Engineer: The target is a transcriptional regulator from Halobacteria, and the binder is a 93-residue minibinder.
Target sequence: MANEKERNPNRNEDTGQYSAGYTPDDALDALRELGGTAGTAEVGEQMGCARRTAYNKLKELYETNRIDSREVGSSRLWMLIDDKE
Starting binder: SRDEELARRLLRLFRALMEEPRSKVSADDILFVALRLLYGPDEREARRAYKEVDEAAVELARKVQEALLAGDDRKFEEYAEAFVRRLRELRSR

Co-folded model of the target and the binder:
Amino acid sequence: MANEKERNPNRNEDTGQYSAGYTPDDALDALRELGGTAGTAEVGEQMGCARRTAYNKLKELYETNRIDSREVGSSRLWMLIDDKE
Amino acid sequence: SRDEELARRLLRLFRALMEEPRSKVSADDILFVALRLLYGPDEREARRAYKEVDEAAVELARKVQEALLAGDDRKFEEYAEAFVRRLRELRSR
Repeated sequence: MANEKERNPNRNEDTGQYSAGYTPDDALDALRELGGTAGTAEVGEQMGCARRTAYNKLKELYETNRIDSREVGSSRLWMLIDDKE
Repeated sequence: SRDEELARRLLRLFRALMEEPRSKVSADDILFVALRLLYGPDEREARRAYKEVDEAAVELARKVQEALLAGDDRKFEEYAEAFVRRLRELRSR
């Protein structure tokens, strides 16, 4: 069992548990490494996590005003903001 | 070159954004993203550059859009390089 895959049933969308190995700061670091502007899939690839995990961390950053976001085509673009602290 | 690198970055970014088959990327989306990549988080500089966009730059953005939607990566890179070069030329105003 050392390499067990995580389960994700329908009711598995609780806060935080399936992304316990990743933090919003991990997504912020990934966005910086990608040059400050990137799509969700790119951030997930950079973090080494599933797209949904990257999305959740990016959304948390956005909701706390640490990054910016906009729709481009049918997709979400994530962007660093000019922040002095 | 710097313009070639930005053109390749644009291609990679839009490829990632268009993983969905129904992408509705517009020429204005391409313009926004290009200016964002050129000027980063400095929104004042990007907004100034947007106001100086001319017909030649808009036409290049349309060609980039057409190549993107056609899946023609070579034409995308060719037009995107010319496009970002034009945007940089306009910025000096």

Analyst: Both the structures and the binding outcomes discussed here are computed by models, not measured in a laboratory.

Engineer: Round one makes two changes to the starting design, Arg36Lys and Leu37Ala. What happens?

Analyst: The pair comes out far behind in the prediction, so the starting design stays the reference. Both residues sit on the binder's second helix. Arg36 hydrogen-bonds to the target's Thr37 and to the backbone of its Leu80, and lies against Met79; Leu37 rests on Thr37. The variant has no reliably modelled pose, so its new contacts can't be read. A likely reason is that lysine keeps the charge but has fewer hydrogen-bonding groups than arginine, though the smaller alanine may share the blame.

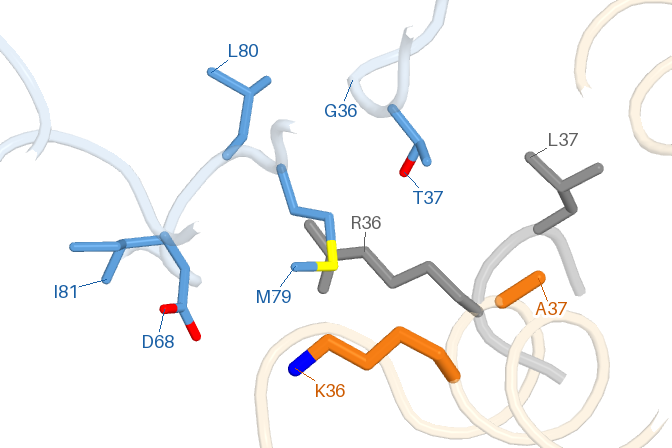
Arg36Lys and Leu37Ala, old side chains in gray and new ones in orange, with the target's Thr37, Met79 and Leu80 among the residues in blue. Only one of the repeated predictions is pictured each time, with dashes for its possible hydrogen bonds; the text goes by what most predictions agree on, which may be fewer bonds.

Engineer: Round two combines Phe14Thr, Arg22Ser, Ser23Gln and Pro41Ser.

Analyst: This set is predicted to impair binding, and the reference is unchanged. In the reference, Phe14 on helix 1 covers the target's Val72, and Pro41, in a loop, sits against Leu80, Ile81 and Asp82. Arg22 and Ser23 only graze Ser74. Again the variant's placement is too uncertain to interpret. Two greasy side chains become small polar ones, which probably costs nonpolar contact, but the four changes can't be separated.

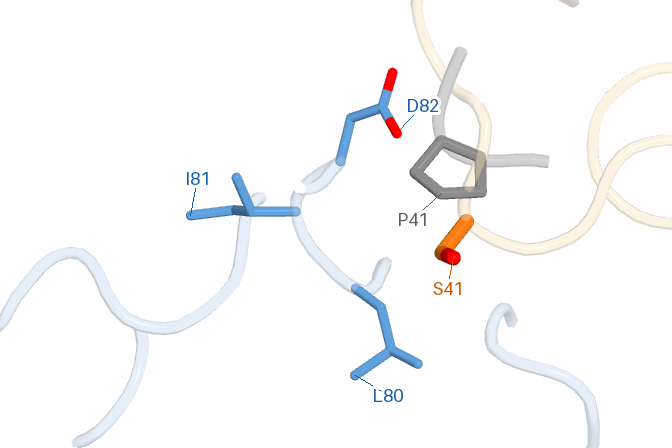
Pro41Ser, shown with the target's Leu80, Ile81 and Asp82.

Engineer: Next come Leu13Met and Phe32Tyr.

Analyst: They come out behind in the prediction and are not kept. Leu13, on helix 1, nestles against the target's Ala38 and Leu77, while Phe32, on helix 2, covers Arg70 and Met79. Both replacements are still largely nonpolar, so this is not a simple loss of greasiness. Tyrosine's added hydroxyl may be unwelcome beside Met79, but without a dependable pose that remains a guess.

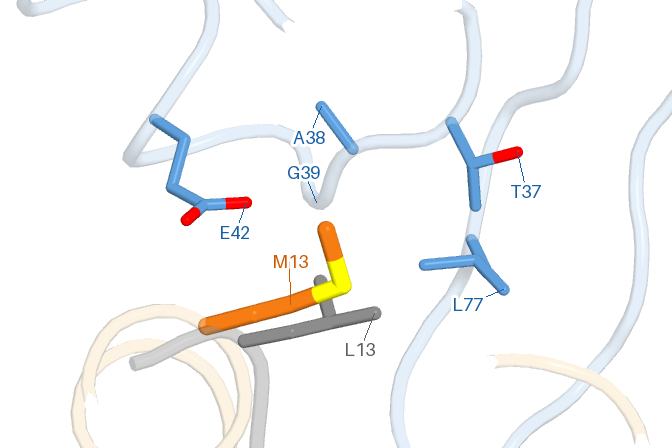
Leu13Met, with the target's Ala38, Glu42 and Leu77 among the residues drawn.

Engineer: What about Arg12Lys, Asp29Asn and Val33Glu together?

Analyst: Far behind in the prediction; the starting design remains the reference. Asp29, on helix 2, forms a salt bridge with the target's Arg70, touches Val72 and hydrogen-bonds to the backbone of Gly73. Arg12 and Val33 make only marginal contacts, with Glu42 and with Val72 and Leu77 respectively. The model offers no trustworthy new pose. Asparagine is neutral and cannot form the salt bridge, which may explain part of the loss; a charged glutamate near Val72 and Leu77 is another suspect.

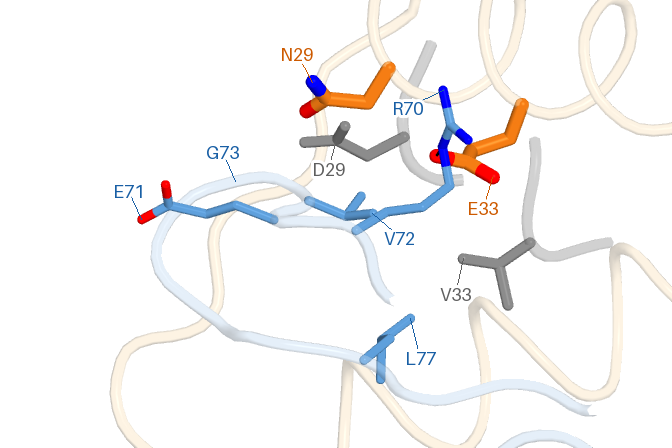
Asp29Asn and Val33Glu, near the target's Arg70, Val72, Gly73 and Leu77.

Engineer: The following round changes two helix 1 residues, Ala16Ser and Met18Ala.

Analyst: It comes out ahead in the prediction, so Ser16 and Ala18 enter the reference. Residue 16 lies against the target's Glu42 both before and after. Residue 18 has no lasting target contact in either version. The listed contacts therefore don't explain the gain, and neither change can be credited alone.

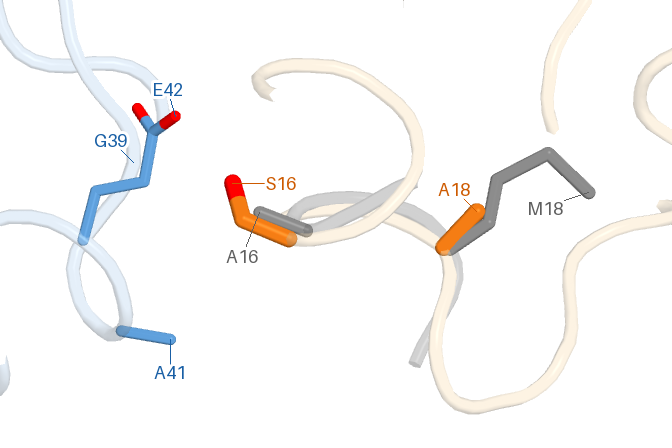
Ala16Ser and Met18Ala, with the target's Gly39, Ala41 and Glu42.

Engineer: With that new reference, round six makes Leu13Thr and Asp42Asn.

Analyst: The result is far behind in the prediction, and the reference holds. Leu13 packs against Ala38 and Leu77 of the target; Asp42, in the loop before helix 3, carries the same charge as the target's nearby Asp82. Asn42 would remove that repulsion, yet the pair still fails in the prediction. Threonine is smaller and more polar than leucine, so it probably fills the nonpolar site less well. The variant's own contacts are not confidently modelled.

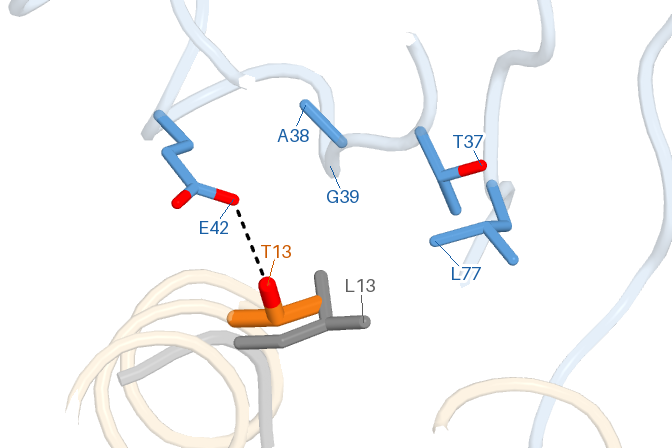
Leu13Thr, with the target's Thr37, Ala38 and Leu77 among the residues drawn.

Engineer: Round seven is Phe14Met with Glu20Asp.

Analyst: This pair is predicted to improve binding and becomes the reference. Met14 touches Val72 more lightly than Phe14 did, and residue 20, in the loop after helix 1, merely brushes Ser74 either way. Elsewhere, the binder's Leu17 and Phe32 both gain contact with the target's Leu77, while Lys24 loses Gly73. One inference is that the flexible methionine lets neighboring residues settle better, but the two changes were not tested apart.

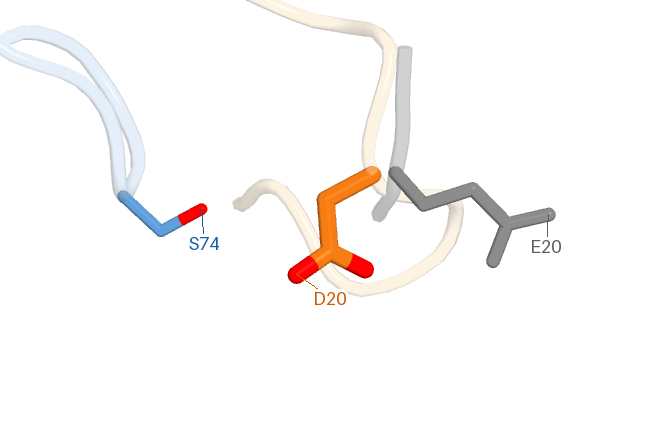
Glu20Asp, shown with the target's Ser74.

Engineer: Now Asp20His, Phe32Trp and Arg36Lys.

Analyst: They come out far behind in the prediction, so all three are dropped. Phe32 had covered Arg70, Leu77 and Met79; Trp32 keeps no steady contact with the target. Lys36 still rests on Met79 but loses the hydrogen bond to the backbone of Leu80. His20 has no lasting contact, and the binder's unchanged Asp29 loses its salt bridge with Arg70. Tryptophan's larger ring system may simply not fit where phenylalanine does, although the round mixes several losses.

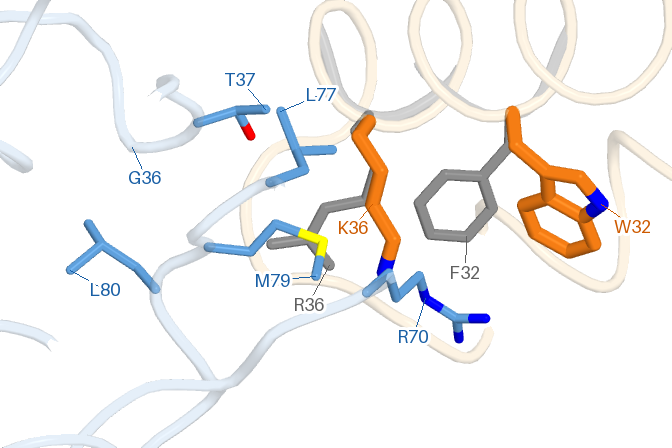
Arg36Lys and Phe32Trp, with the target's Arg70, Leu77, Met79 and Leu80 among the residues drawn.

Engineer: Round nine brings Glu43Ile, Leu69Met and Arg91Lys.

Analyst: It comes out ahead in the prediction, and all three changes join the reference. Glu43, on helix 3, had no steady target contact; Ile43 lies on Leu80, Ile81 and Asp82. A nonpolar side chain plausibly suits Leu80 and Ile81 better than a charged one. Residues 69 and 91 stay away from the target. The interface also shifts: Leu17's backbone now hydrogen-bonds to Ser74, while Leu13 loses Ala38 and Ser16 loses Glu42.

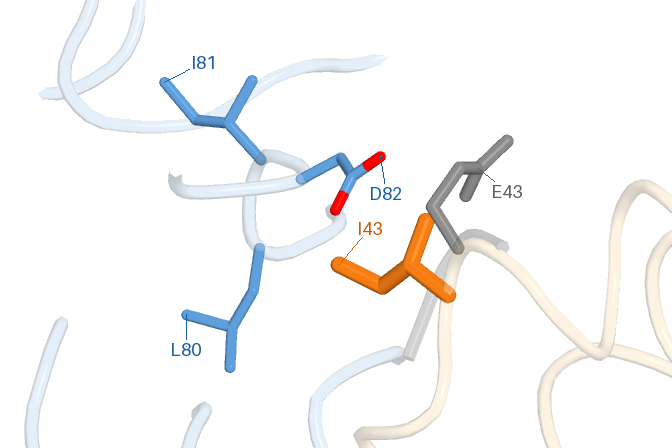
Glu43Ile, with the old binder laid onto the new pose, near the target's Leu80, Ile81 and Asp82.

Engineer: Against this reference, what do Asp29Ala and Arg44Ser do?

Analyst: Together they are predicted to impair binding, and the reference stays. Asp29 had a salt bridge with the target's Arg70 and contact with Val72; Ala29 only skims both. Arg44, on helix 3, had a salt bridge with Asp82, which Ser44 replaces with a hydrogen bond from its backbone. The probable reason is the loss of two charge pairings, though their separate costs are unknown.

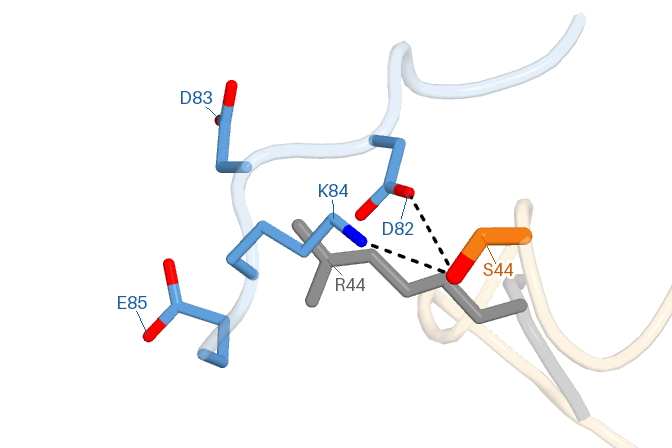
Arg44Ser, with Asp82, Asp83, Lys84 and Glu85 of the target.

Engineer: Round eleven combines Leu17Ile, Phe32Tyr and Leu37Trp.

Analyst: Far behind in the prediction, and not carried forward. Leu17, on helix 1, lies across Val72, Ser75, Arg76 and Leu77, and its backbone hydrogen-bonds to Ser74 and Ser75. Phe32 covers Arg70, Leu77 and Met79, and Leu37 touches Thr37. No dependable pose shows what replaces these contacts. Since isoleucine is as greasy as leucine but branched differently, shape may matter at 17; the other two changes leave that open.

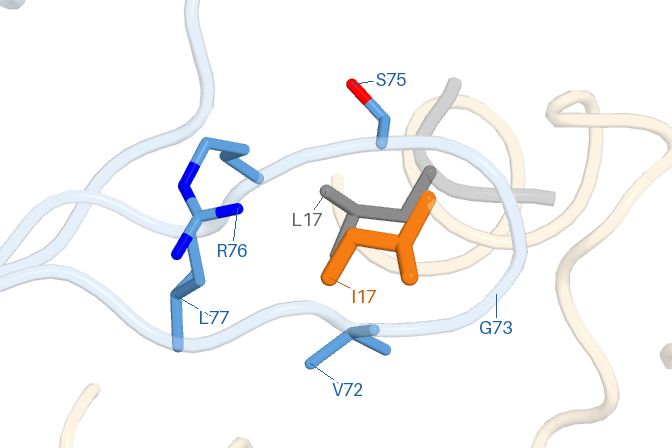
Leu17Ile, with the variant laid onto the earlier design's pose, near the target's Val72, Ser75 and Leu77.

Engineer: And Arg9Lys with Leu17Met?

Analyst: Also far behind in the prediction; the reference is untouched. Arg9, on helix 1, hydrogen-bonds to the backbones of the target's Leu34 and Thr37 and forms a salt bridge with Glu42. Lys9 keeps only the Leu34 bond. Met17 retains contact with Val72, Ser75 and Leu77 but loses Arg76 and some backbone hydrogen bonding. Lysine's simpler head group probably can't serve all of arginine's partners, even with the same charge.

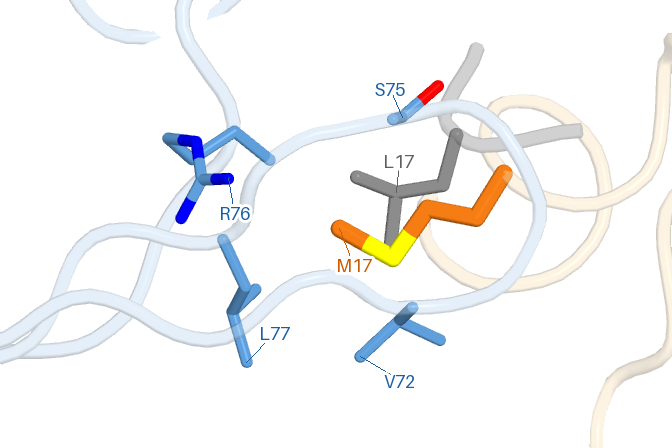
Leu17Met, shown with the target's Val72, Ser75, Arg76 and Leu77.

Engineer: Next, Lys24Arg and Phe32Met.

Analyst: The pair comes out behind in the prediction and is set aside. Residue 24, in a loop, grazes Gly73 before and after. Met32 keeps Arg70 and Leu77 but gives up Met79. Methionine is nonpolar but lacks a ring, so the aromatic face of phenylalanine seems to be worth something here.

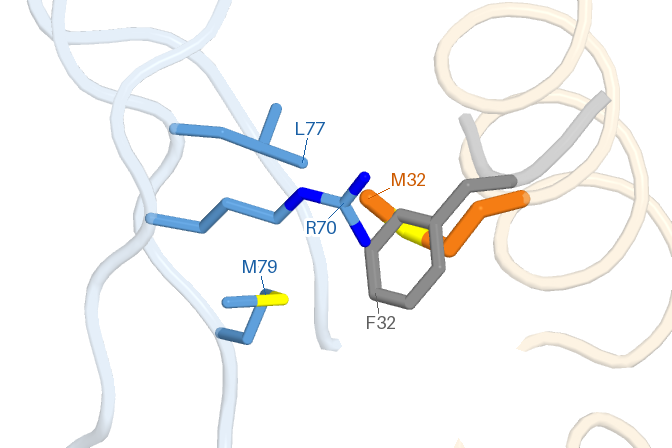
Phe32Met, with the target's Arg70, Leu77 and Met79.

Engineer: Round fourteen makes four changes: Arg22Gly, Glu45Gly, Ala46Phe and Val84Phe.

Analyst: They are predicted to improve binding, and all four enter the reference. None of these positions, in a loop and on helices 3 and 5, has a steady target contact before or after. Nearby, Ser23 gains a hydrogen bond to the backbone of Ser74 while losing its packing there and on Gly73, and Leu37 loses Thr37. These contacts don't account for the gain, nor can it be assigned to any one change.

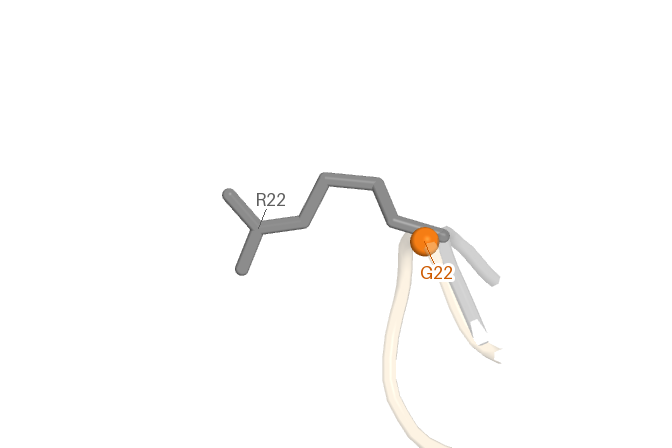
Arg22Gly, with no target residue close enough to be drawn.

Engineer: Then Arg9Glu, Leu17Phe and Gly40Ala.

Analyst: This comes out far behind in the prediction, so the reference stands. Glu9 loses every steady contact Arg9 had with Leu34, Thr37 and Glu42. Phe17 still covers Val72, Ser75 and Leu77, and adds Gly39, but the backbone hydrogen bonds to Ser74 and Ser75 disappear. Residue 40 only brushes Gly35 in both versions. Reversing the charge opposite the target's acidic Glu42 is a probable cost, with the bulkier Phe17 a possible second one.

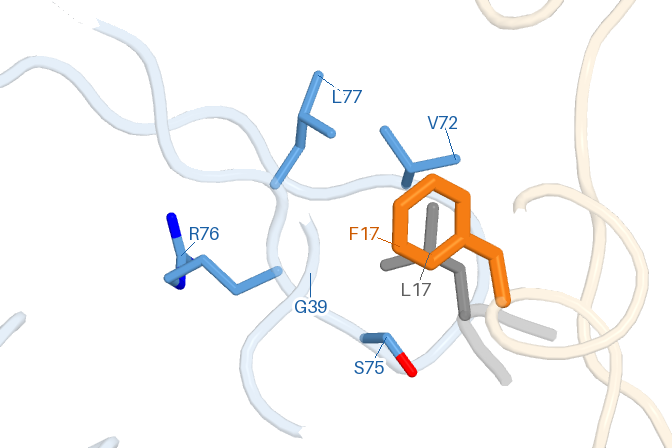
Leu17Phe, with the target's Gly39, Val72, Ser75 and Leu77 among the residues drawn.

Engineer: What about Glu5Ala and Arg47Glu?

Analyst: They come out behind in the prediction and are not kept. Glu5, on helix 1, never has a steady target contact. Arg47, on helix 3, forms a salt bridge with Asp82, and Glu47 has no such contact. Putting a negative charge where a positive one met an acid is the likeliest problem. Leu17's backbone hydrogen bonding also shifts from Ser74 to Ser75 alone.

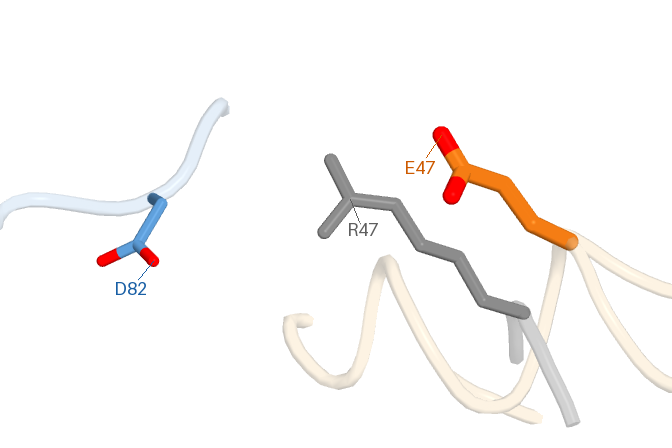
Arg47Glu, shown with the target's Asp82.

Engineer: Round seventeen tries Arg9Glu, Asp28Glu, Gly40Asp and Arg44Glu.

Analyst: Far behind in the prediction, with the reference unchanged. Glu9 barely reaches Leu34, and Glu28, on helix 2, only grazes Arg70, where Asp28 had a salt bridge. Glu44 loses the salt bridge with Asp82. Asp40 still just brushes Gly35. New contacts appear, including a salt bridge between the binder's Arg12 and Glu42, but evidently don't compensate in the prediction. Two arginines facing acids become acids themselves, which probably weighs heavily.

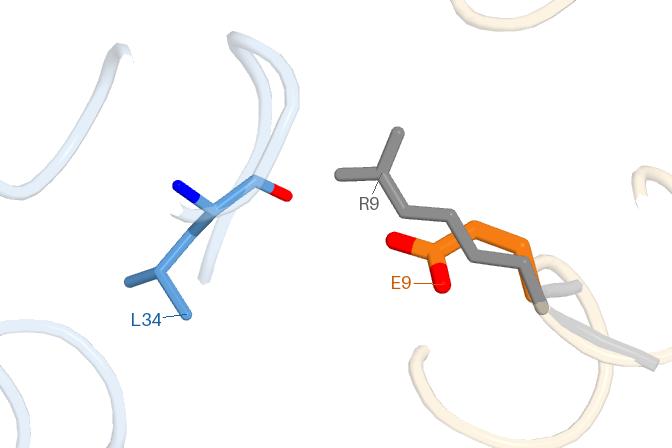
Arg9Glu, with the old binder laid onto the new pose, near the target's Leu34.

Engineer: And Ile43Glu with Arg47Glu?

Analyst: The pair is predicted to impair binding, so Ile43 and Arg47 stay. Ile43 had covered Leu80, Ile81 and Asp82; Glu43 touches only Asp82, whose charge it shares. Glu47 again loses the salt bridge with Asp82. Crowding negative charge around an acid is the plausible reason, though the two changes are not separated.

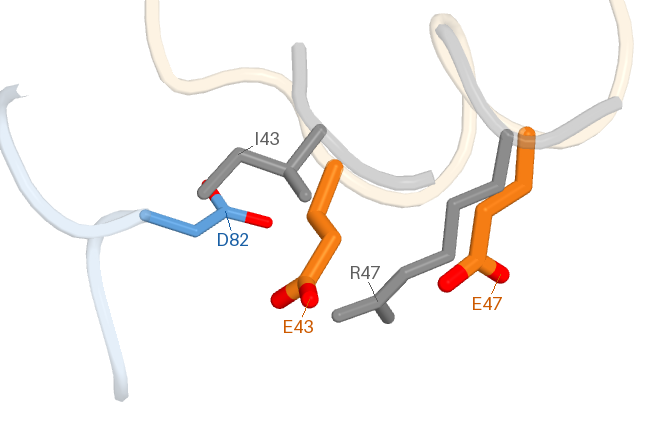
Ile43Glu and Arg47Glu, with the old binder laid onto the new pose, near the target's Asp82.

Engineer: Round nineteen is Arg9Asn and Arg36Met.

Analyst: It comes out far behind in the prediction, and the reference is kept. Asn9 has no steady contact in place of Arg9's bonds to Leu34, Thr37 and Glu42. Met36 still lies on Met79 but loses the hydrogen bonds to Thr37 and the backbone of Leu80. Both arginines give way to uncharged residues, so lost polar pairing is the likely cause.

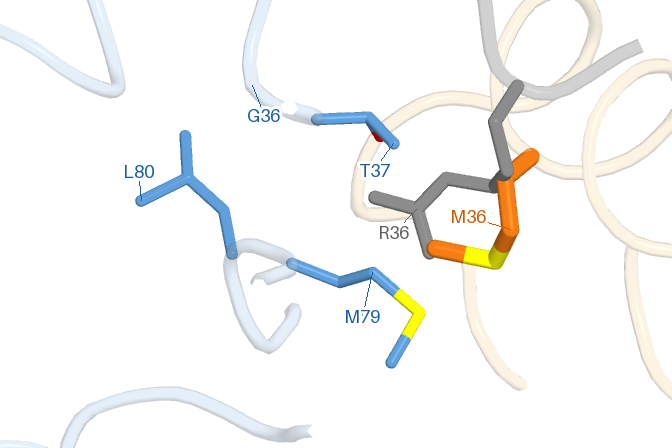
Arg36Met, with the target's Gly36, Thr37, Met79 and Leu80.

Engineer: Which design stands at the end, then?

Analyst: The reference from round fourteen is the overall best, and it comes out far ahead of the starting design in the prediction.
Final binder: SRDEELARRLLRLMRSLAEDPGSKVSADDILFVALRLLYGPDIRGFRRAYKEVDEAAVELARKVQEALMAGDDRKFEEYAEAFFRRLRELKSR

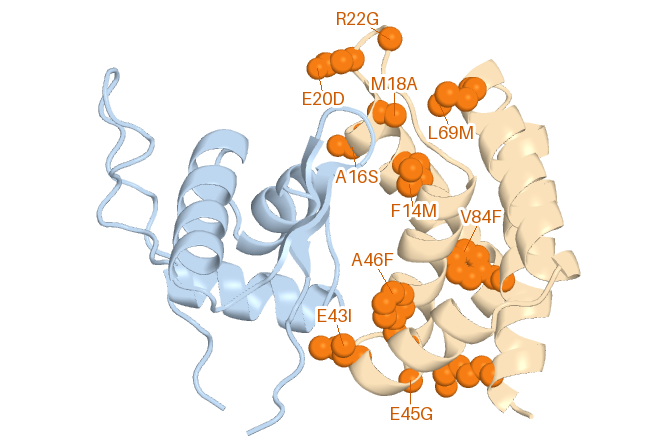
The whole final complex, with the target in pale blue, the binder in pale orange and the side chains that differ from the start as orange spheres.

Engineer: What does this target want from a binder?

Analyst: The predictions favor a greasy center ringed by matched charges. Leucines at 13 and 17 and phenylalanine at 32 meet the nonpolar surface around Val72, Leu77 and Met79. Every replacement tried at these three positions, even a nonpolar one, belongs to a losing round, so shape seems to matter as well as greasiness. Position 14 is more tolerant, since methionine is accepted there.

Around that center, the predictions favor arginine at 9 and 36, where it reaches backbone groups as well as side chains; lysine falls short in each round that tries it. Arginines at 44 and 47 suit Asp82, and aspartates at 28 and 29 suit Arg70. Isoleucine at 43 suits Leu80 and Ile81, and the round that puts glutamate back also loses.

What to avoid, on these predictions, is acid facing Glu42 or Asp82, loss of the acids facing Arg70, and resized side chains in the greasy center. Each round combines changes, so these are patterns, not isolated effects. The gains from rounds five and fourteen remain unexplained by contacts, a reminder that a contact list doesn't capture everything behind a prediction.